The target is a DUF2283 domain-containing protein from a Dehalococcoidia bacterium.

Target sequence: MQDQRAEYDEARDRLYVQLLDESVDNTVALDDRRSVDYTADGRIVGVQFAKPFAGGINLSGIPLARVVGALILQSGHKFRMVE

Starting nanobody, numbered sequentially along the chain: QVQLQESGGGLVEAGGSLRLSCLGSGLISILDYVGWFRQAPGKEREFVASIWIDTGGTNYADSVKGRFTISRDNAKNTVYLQMSSLKPEDTAVYYCAGLTTSFTPVWGQGTQVTVSS

Predicted complex (target, then binder):
């Protein structure tokens, strides 16, 4: 089953990187552009990036950033990476 | 800085085979993850296959499973895409792209693959 993917909503300029196919219990905002979704027992469901095309993607401090970055590349969209 | 350069594209008849190469140069020790992508005219770029440089772990799009094989030769700084049982719908510009350990994407310039019926 496919449970890891990056999905880009071009109309809203939003990117969601899903790591688990499970219910979101809570969301932690890292900043205005980045948030992390968690299950009730603390596992990561996914990561949301606001306006990644307009503002770039910052992976610093993202949990499982290596896998998140690979899934973003697999999406085929050329996002600018920022710090 | 790291650069990627594709080669091996060309014209091939349906049912044929072709091997693409993705040569890395520059600061290649920071390259962590390499993938092949393709884009046909009027279509979005799509993922084809990928490989983790350290482990050799691979992933494939459903449309190419069983026909294409990605591999690496770390001594030659090269990632290969072996394409077999080619179909006209495989016609596209093929790109290699990589992700560095600092999450910087690097794209090649592309190589044309044309599969005639």
């Amino acid at each position: 089953m496919q449970d890891q993917r990056a999905e880009y909503d071009e109309a809203r300029d939003r990117l969601y990187v899903q790591l688990l196919d499970e219910s979101v219990d809570n969301t932690v905002a890292l900043d205005d552009r980045r948030s992390v979704d968690y299950t009730a027992d603390g596992r990561i469901v996914g990561v949301q990036f606001a306006k990644p095309f307009a503002g770039g993607i910052n992976l610093s401090g993202i949990p499982l950033a290596r896998v998140v970055g690979a899934l973003i590349l697999q999406s085929g969209h050329k996002f600018r990476m920022v710090e | 800085q790291v650069q990627l350069q594709e080669s091996g594209g060309g014209l091939v008849e349906a049912g044929g085979s072709l091997r693409l190469s993705c040569l890395g140069s520059g600061l290649i020790s920071i390259l962590d993850y390499v993938g092949w992508f393709r884009q046909a005219p009027g279509k979005e770029r799509e993922f084809v296959a990928s490989i983790w440089i350290d482990t050799g772990g691979t992933n494939y799009a459903d449309s190419v499973k069983g026909r294409f094989t990605i591999s690496r030769d770390n001594a030659k700084n090269t990632v290969y895409l072996q394409m077999s049982s080619l179909k006209p719908e495989d016609t596209a510009v093929y790109y290699c792209a990589g992700l560095t350990t600092s999450f910087t994407p690097v794209w090649g310039q592309g190589t044309q693959v044309t599969v005639s019926s």

All structures here are predicted, and every verdict on binding is computed from them rather than measured.

The first mutant, G98V/F103L, alters the binder's CDR3, where G98 grazes target L73 and F103 lies against target L59, A65 and R66. It scores below the starting design, which remains the running best. Both new residues keep the old partners, and binder L99 gains contact with target A70. Leucine may fill the site less fully than a phenyl ring, or valine may crowd a position suited to glycine, but the two effects cannot be separated.

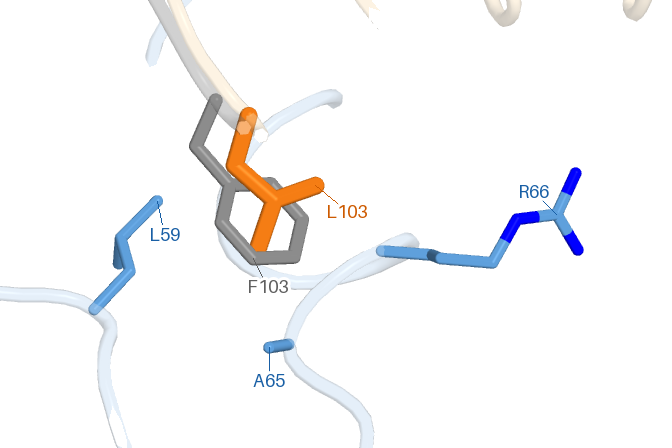
F103L beside target L59, A65 and R66, with the old side chain in gray, the new one in orange and target residues in blue. Dashes in these pictures mark polar contacts in a single prediction; some don't hold up in repeat predictions, and the text doesn't count them.

P105V replaces a CDR3 proline that rests on target M81. Predicted affinity rises, and this mutant becomes the running best. Valine meets the same methionine, so no new partner explains the gain. Its branched side chain may fit the nonpolar surface better, or the loop may benefit from losing proline's backbone constraint.

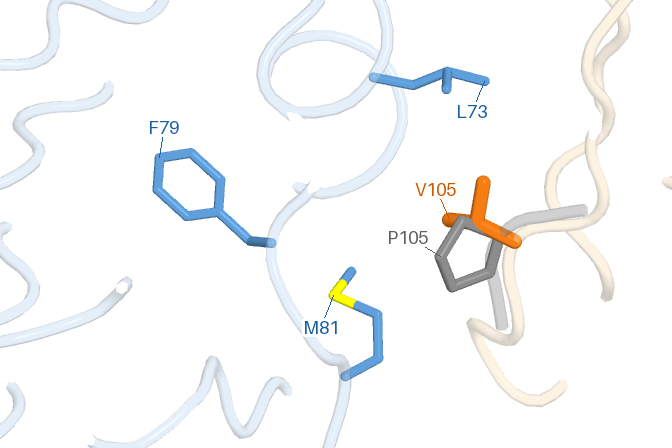
P105V with target L73, F79 and M81.

A97S/G98S/L99I changes consecutive CDR3 residues: A97 sits against target L73, G98 brushes the same leucine, and L99 covers target G69. The combination is computed to be strongly unfavorable. No reliable binding arrangement emerges, so new contacts cannot be read. Polar hydroxyls beside a leucine, or a side chain that branches closer to the backbone at 99, could disturb the loop's fit.

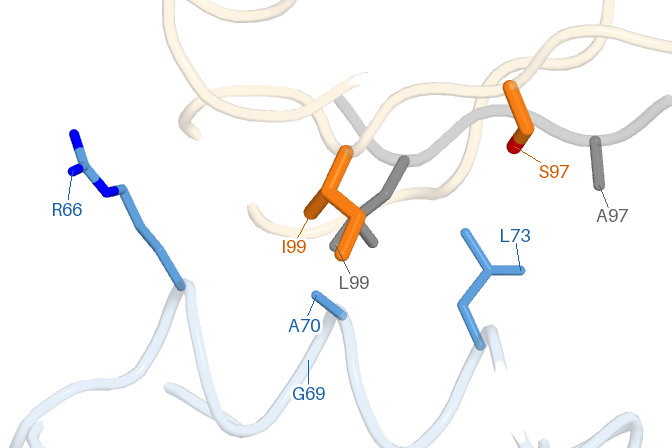
L99I and A97S near target R66, G69, A70 and L73.

In L99W/F103W, tryptophans replace binder L99, which contacts target G69, and binder F103, which contacts target L59 and A65. This mutant scores far below the running best. The nanobody cannot be placed on the target with confidence, perhaps because two indole rings are too bulky to lie against the helix together.

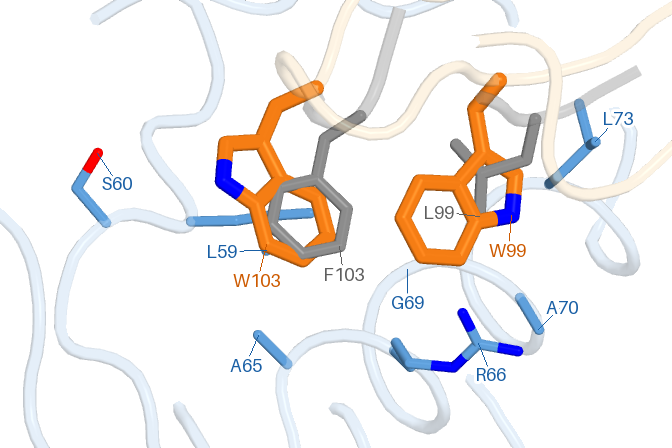
F103W and L99W among target residues including L59, A65, R66 and G69.

W52E/D54E lies in CDR2, where W52 leans on target R66 and A70 and D54 forms a salt bridge with that arginine. Predicted affinity falls steeply, and the modelled complex becomes uncertain. Although extra negative charge might seem to suit an arginine, glutamate lacks tryptophan's broad packing surface. The longer acid at 54 may also misalign the salt bridge.

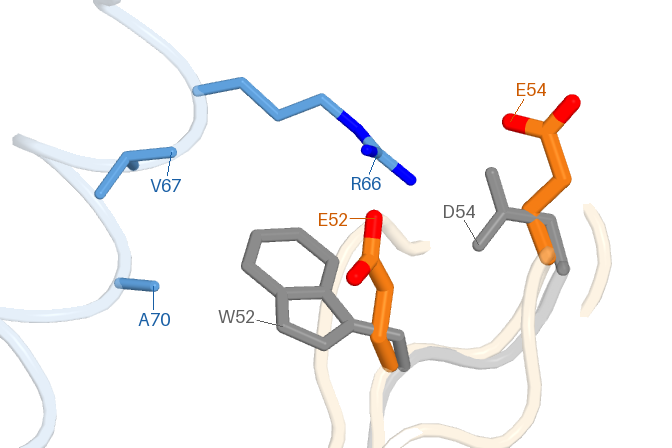
W52E and D54E laid onto the earlier design's pose, with target R66, V67 and A70.

Y33W/F103L/V105L spans CDR1 and CDR3. Binder Y33 packs against target A70 and L73 and hydrogen-bonds to Q74, while F103 touches target L59 and A65 and V105 touches target M81. The result scores far below the running best. W33 retains the packing but not the hydrogen bond, and binder N59 also loses its bond to target Q74. Meanwhile, L103 adds target R66, L105 adds target L59, G69, I72 and L73, and binder L99 and W107 reach target R66 and G76, respectively. Wider packing apparently fails to make up for the lost polar bonds, although any of the swaps could be responsible.

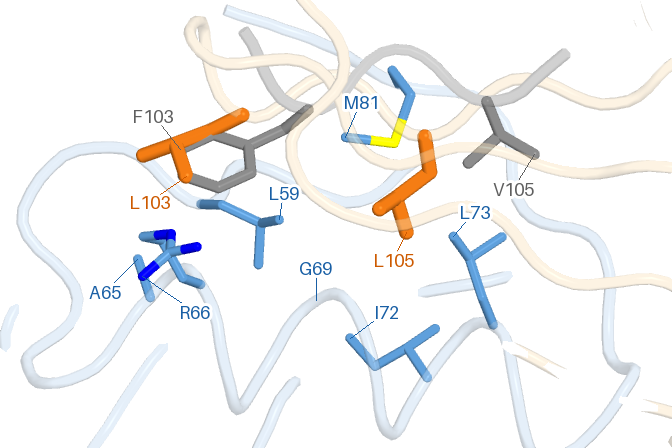
F103L and V105L with target L59, A65, R66, G69, I72, L73 and M81.

D54Y/F103K exchanges the CDR2 aspartate paired with target R66 and the CDR3 ring resting on target L59 and A65. The pair is computed to be highly unfavorable and yields no dependable pose. Removing a salt bridge and putting a positive charge on a nonpolar patch near an arginine are both plausible causes.

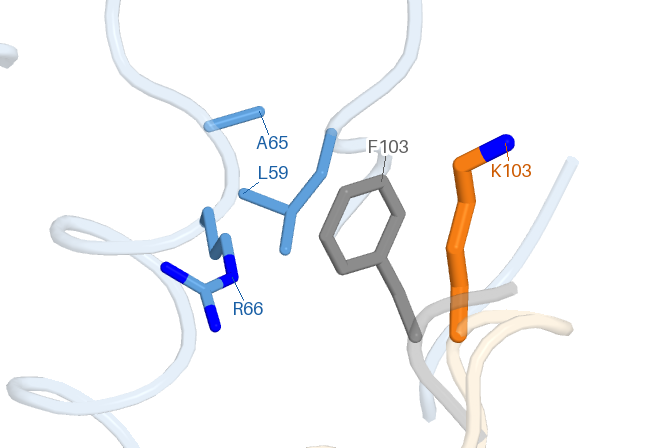
F103K superimposed on the earlier design's pose, beside target L59, A65 and R66.

G57E adds an acidic side chain at a CDR2 position that has no lasting contact with the target. Predicted affinity is essentially unchanged, and the swap is not kept. The glutamate finds no steady partner either, which may explain its tolerance in this background.

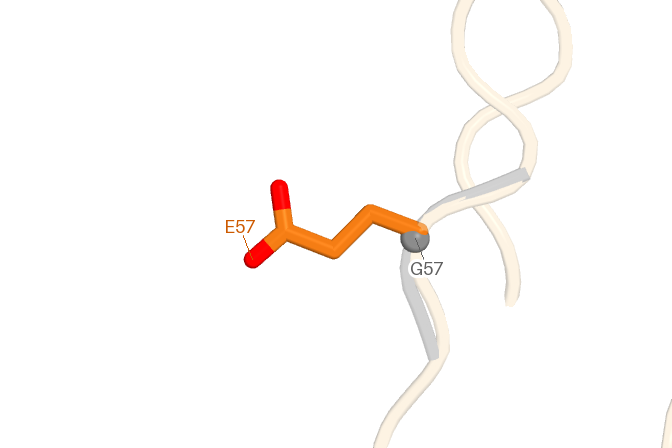
G57E, with no target residue close enough to draw.

I30S/G57A/V105P changes I30 in CDR1 and G57 in CDR2, neither in steady contact with the target, and returns the valine on target M81 to proline. It scores below the running best. Proline still meets M81 and binder L99 gains target A70 and L73, but binder R45 loses its packing against target K78 and binder N59 its bond to target Q74. The decline agrees with the earlier preference for valine at 105, though the other swaps may contribute.

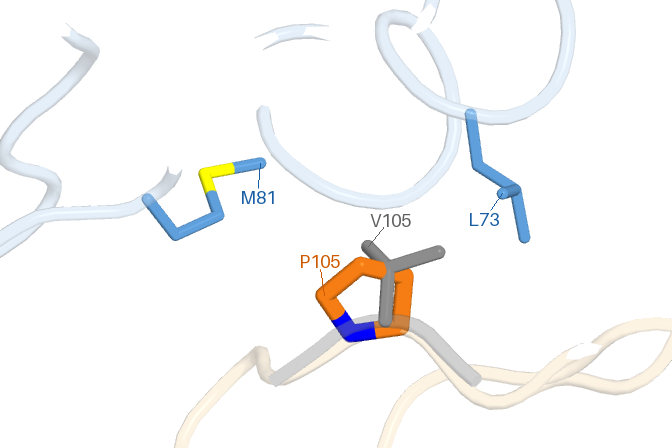
V105P next to target L73 and M81.

L99F puts an aromatic ring in place of the CDR3 leucine over target G69. The mutant scores about level with the running best and is not carried forward. F99 touches target A70 as well as G69, while binder R45 and N59 lose their respective packing and hydrogen bond with target K78 and Q74. The small helix residues seem to leave room for a phenyl ring, with the gain perhaps offset elsewhere.

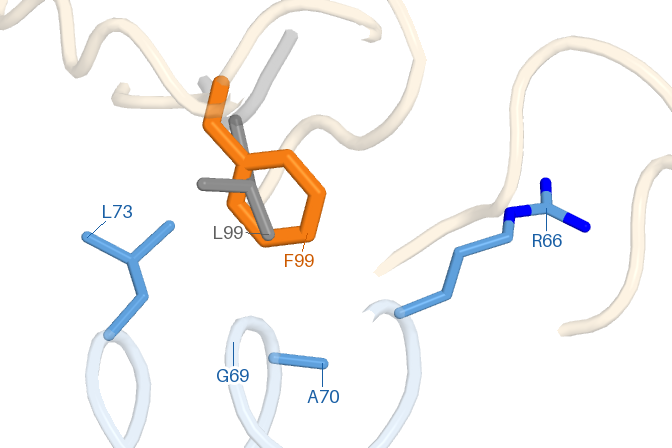
L99F beside target R66, G69, A70 and L73.

Y33E/N59G replaces the CDR1 and CDR2 residues that hydrogen-bond to target Q74, of which the tyrosine also lies on target A70 and L73. There is a large fall in predicted affinity, and no trustworthy pose remains. Glycine has no side chain to offer the glutamine, and glutamate is probably a poor substitute for a ring on a nonpolar surface.

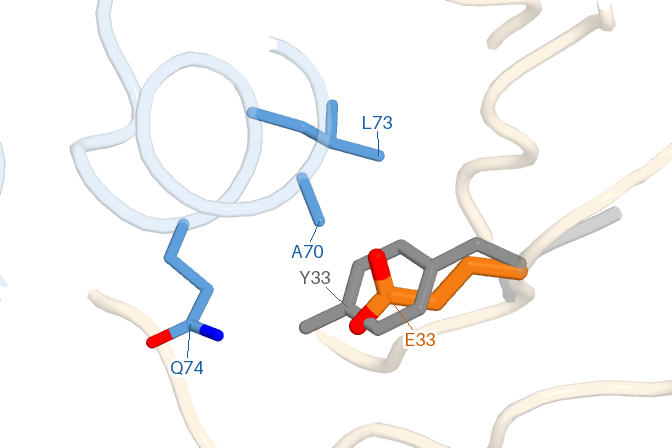
Y33E laid onto the earlier design's pose, with target A70, L73 and Q74.

N59K/L99F/T101N alters the asparagine bonded to target Q74, the leucine on target G69 and a CDR3 threonine with no stable partner. The set is computed to be favorable and joins P105V in the running best. K59 both hydrogen-bonds to Q74 and packs against it, F99 covers target G69 and A70, and N101 makes no steady contact. Lysine's long chain may help by supplying packing along with a hydrogen-bond donor. Since L99F alone is neutral, the gain probably requires at least one of the other swaps, but neither is isolated.

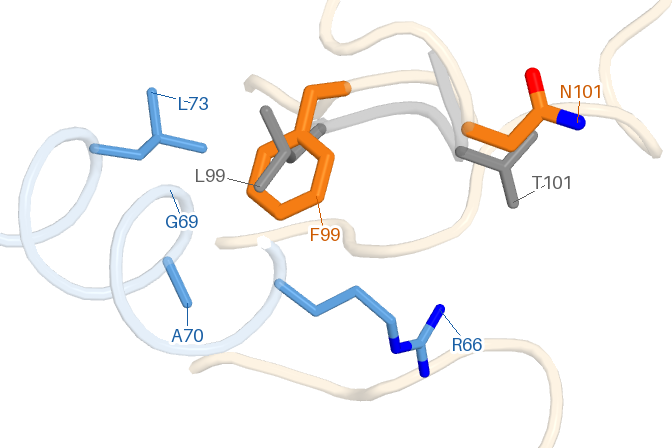
L99F and T101N with target R66, G69, A70 and L73.

Y33D/A97V changes the tyrosine that engages target A70, L73 and Q74, together with a CDR3 alanine that now only skims L73. This mutant scores far below the new running best, and its placement on the target is unresolved. Aspartate is likely too short and polar to stand in for tyrosine, while valine may crowd the base of CDR3.

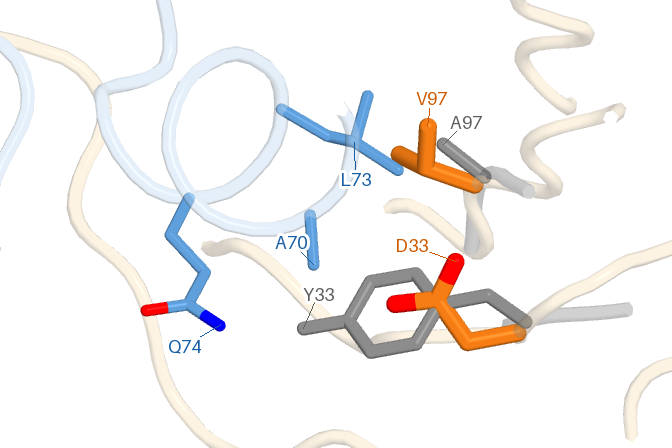
Y33D and A97V overlaid on the earlier design's pose, near target A70, L73 and Q74.

Y33H/G98M swaps the same tyrosine and the CDR3 glycine that lightly touches target L73. Predicted affinity falls sharply, leaving no credible model of the contacts. Histidine's smaller ring may not reach target Q74 as tyrosine does, and methionine may need space that the loop lacks.

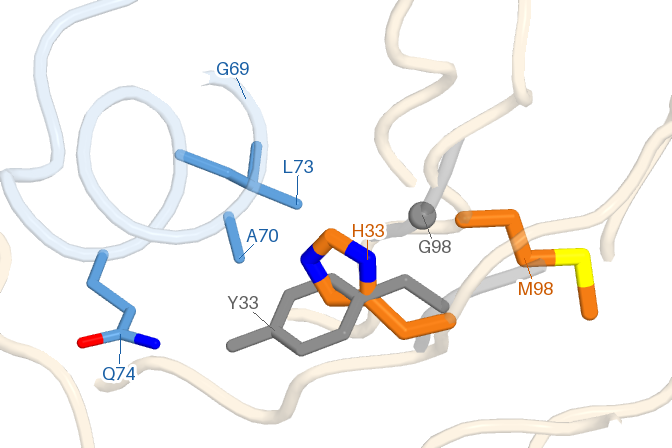
Y33H and G98M laid onto the earlier design's pose, with target G69, A70, L73 and Q74.

I30S/G57E/T104D alters one residue in each CDR, none of which consistently touches the target. Predicted affinity holds about steady, so the running best stays as it is. The replacements also lack stable contacts, and their effects may be small or may cancel.

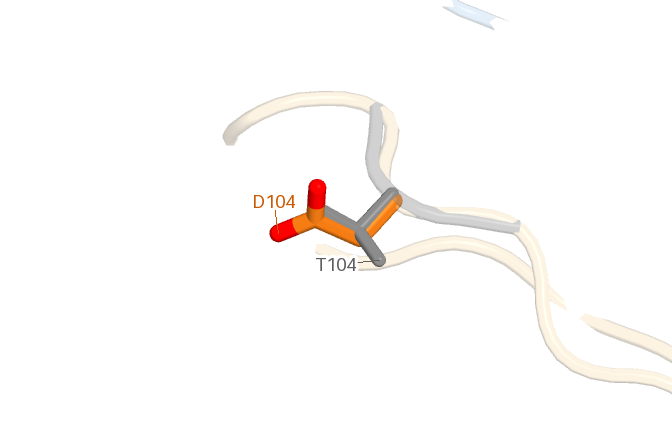
T104D, with no target residue near enough to be shown.

I53S/T104D combines the same CDR3 swap with a change in CDR2, again at positions without a steady target partner. The pair scores above the running best, and both swaps are carried forward. Neither new residue engages the target, but binder F99 gains target L73 and M81, and binder F103 gains target G69. An indirect adjustment of the loops may seat these rings more fully, though neither swap can be credited alone.

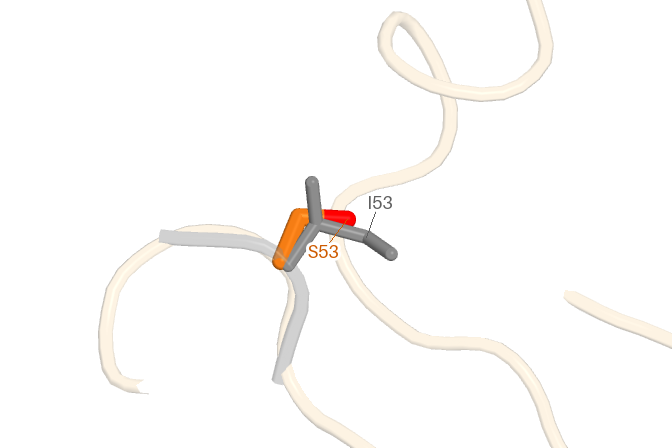
I53S, with no target residue within drawing range.

G57E is now made on this updated background, where the glycine still has no lasting target contact. Here it is computed to be unfavorable and is not kept. E57 gains no steady partner, while binder F99 loses target M81 and binder F103 loses target G69 and M81. Given the neutral result for the same swap earlier, the cost seems to depend on the background, possibly through the seating of CDR3. Contacts at position 57 itself do not explain it.

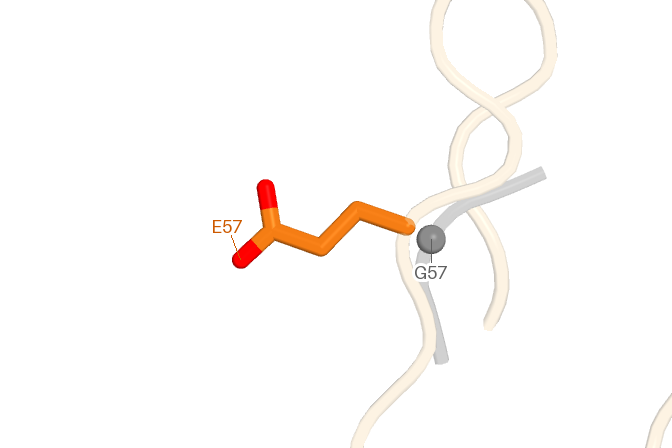
G57E in the updated nanobody, with no target residue close enough to draw.

The best design overall is I53S/N59K/L99F/T101N/T104D/P105V. It scores far above the starting nanobody, and its interface is predicted with confidence.

Final sequence: QVQLQESGGGLVEAGGSLRLSCLGSGLISILDYVGWFRQAPGKEREFVASIWSDTGGTKYADSVKGRFTISRDNAKNTVYLQMSSLKPEDTAVYYCAGFTNSFDVVWGQGTQVTVSS

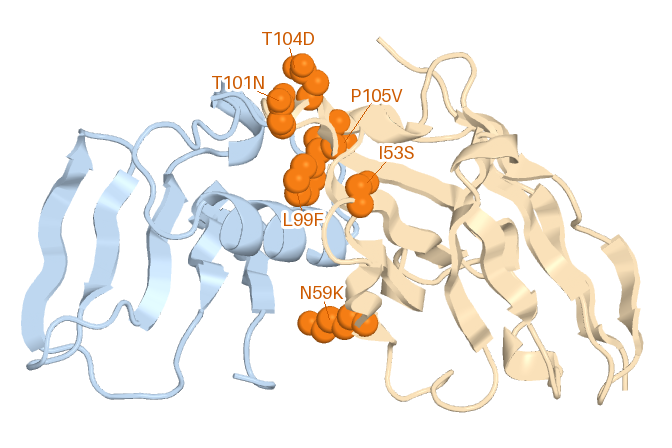
The whole final complex, with the target in pale blue, the binder in pale orange and side chains that differ from the start as orange spheres.

The predictions favor a binder that covers the target's helical surface from A65 to Q74 with aromatic rings and satisfies the polar residues at either end. Target R66 takes salt bridges from binder D32 and D54, with W52 lying against both that arginine and target A70. Target Q74 takes hydrogen bonds from binder Y33 and K59, and the tyrosine also covers target A70 and L73. Framework residues F37, F47 and W107, which are never varied, add packing around target L73, Q74 and K78.

In CDR3, the favored design has phenylalanine at 99 over target G69, A70, L73 and M81, although leucine does about as well in an earlier background. Phenylalanine at 103 spreads across target L59, A65, R66, G69, M81 and E83, and valine at 105 is preferred to proline against M81. Binder S53 and D104 are favorable as a pair without steady contacts of their own.

The predictions argue against combinations that replace binder Y33, disrupt W52 and D54, enlarge A97 or G98, put tryptophans at both 99 and 103, or place a charge at 103, though each warning rests on mutants with several swaps. Glutamate at 57 is also disfavored in the final background. Added contacts alone do not ensure higher predicted affinity, and the favored design extends its packing while preserving the polar bonds to target R66 and Q74.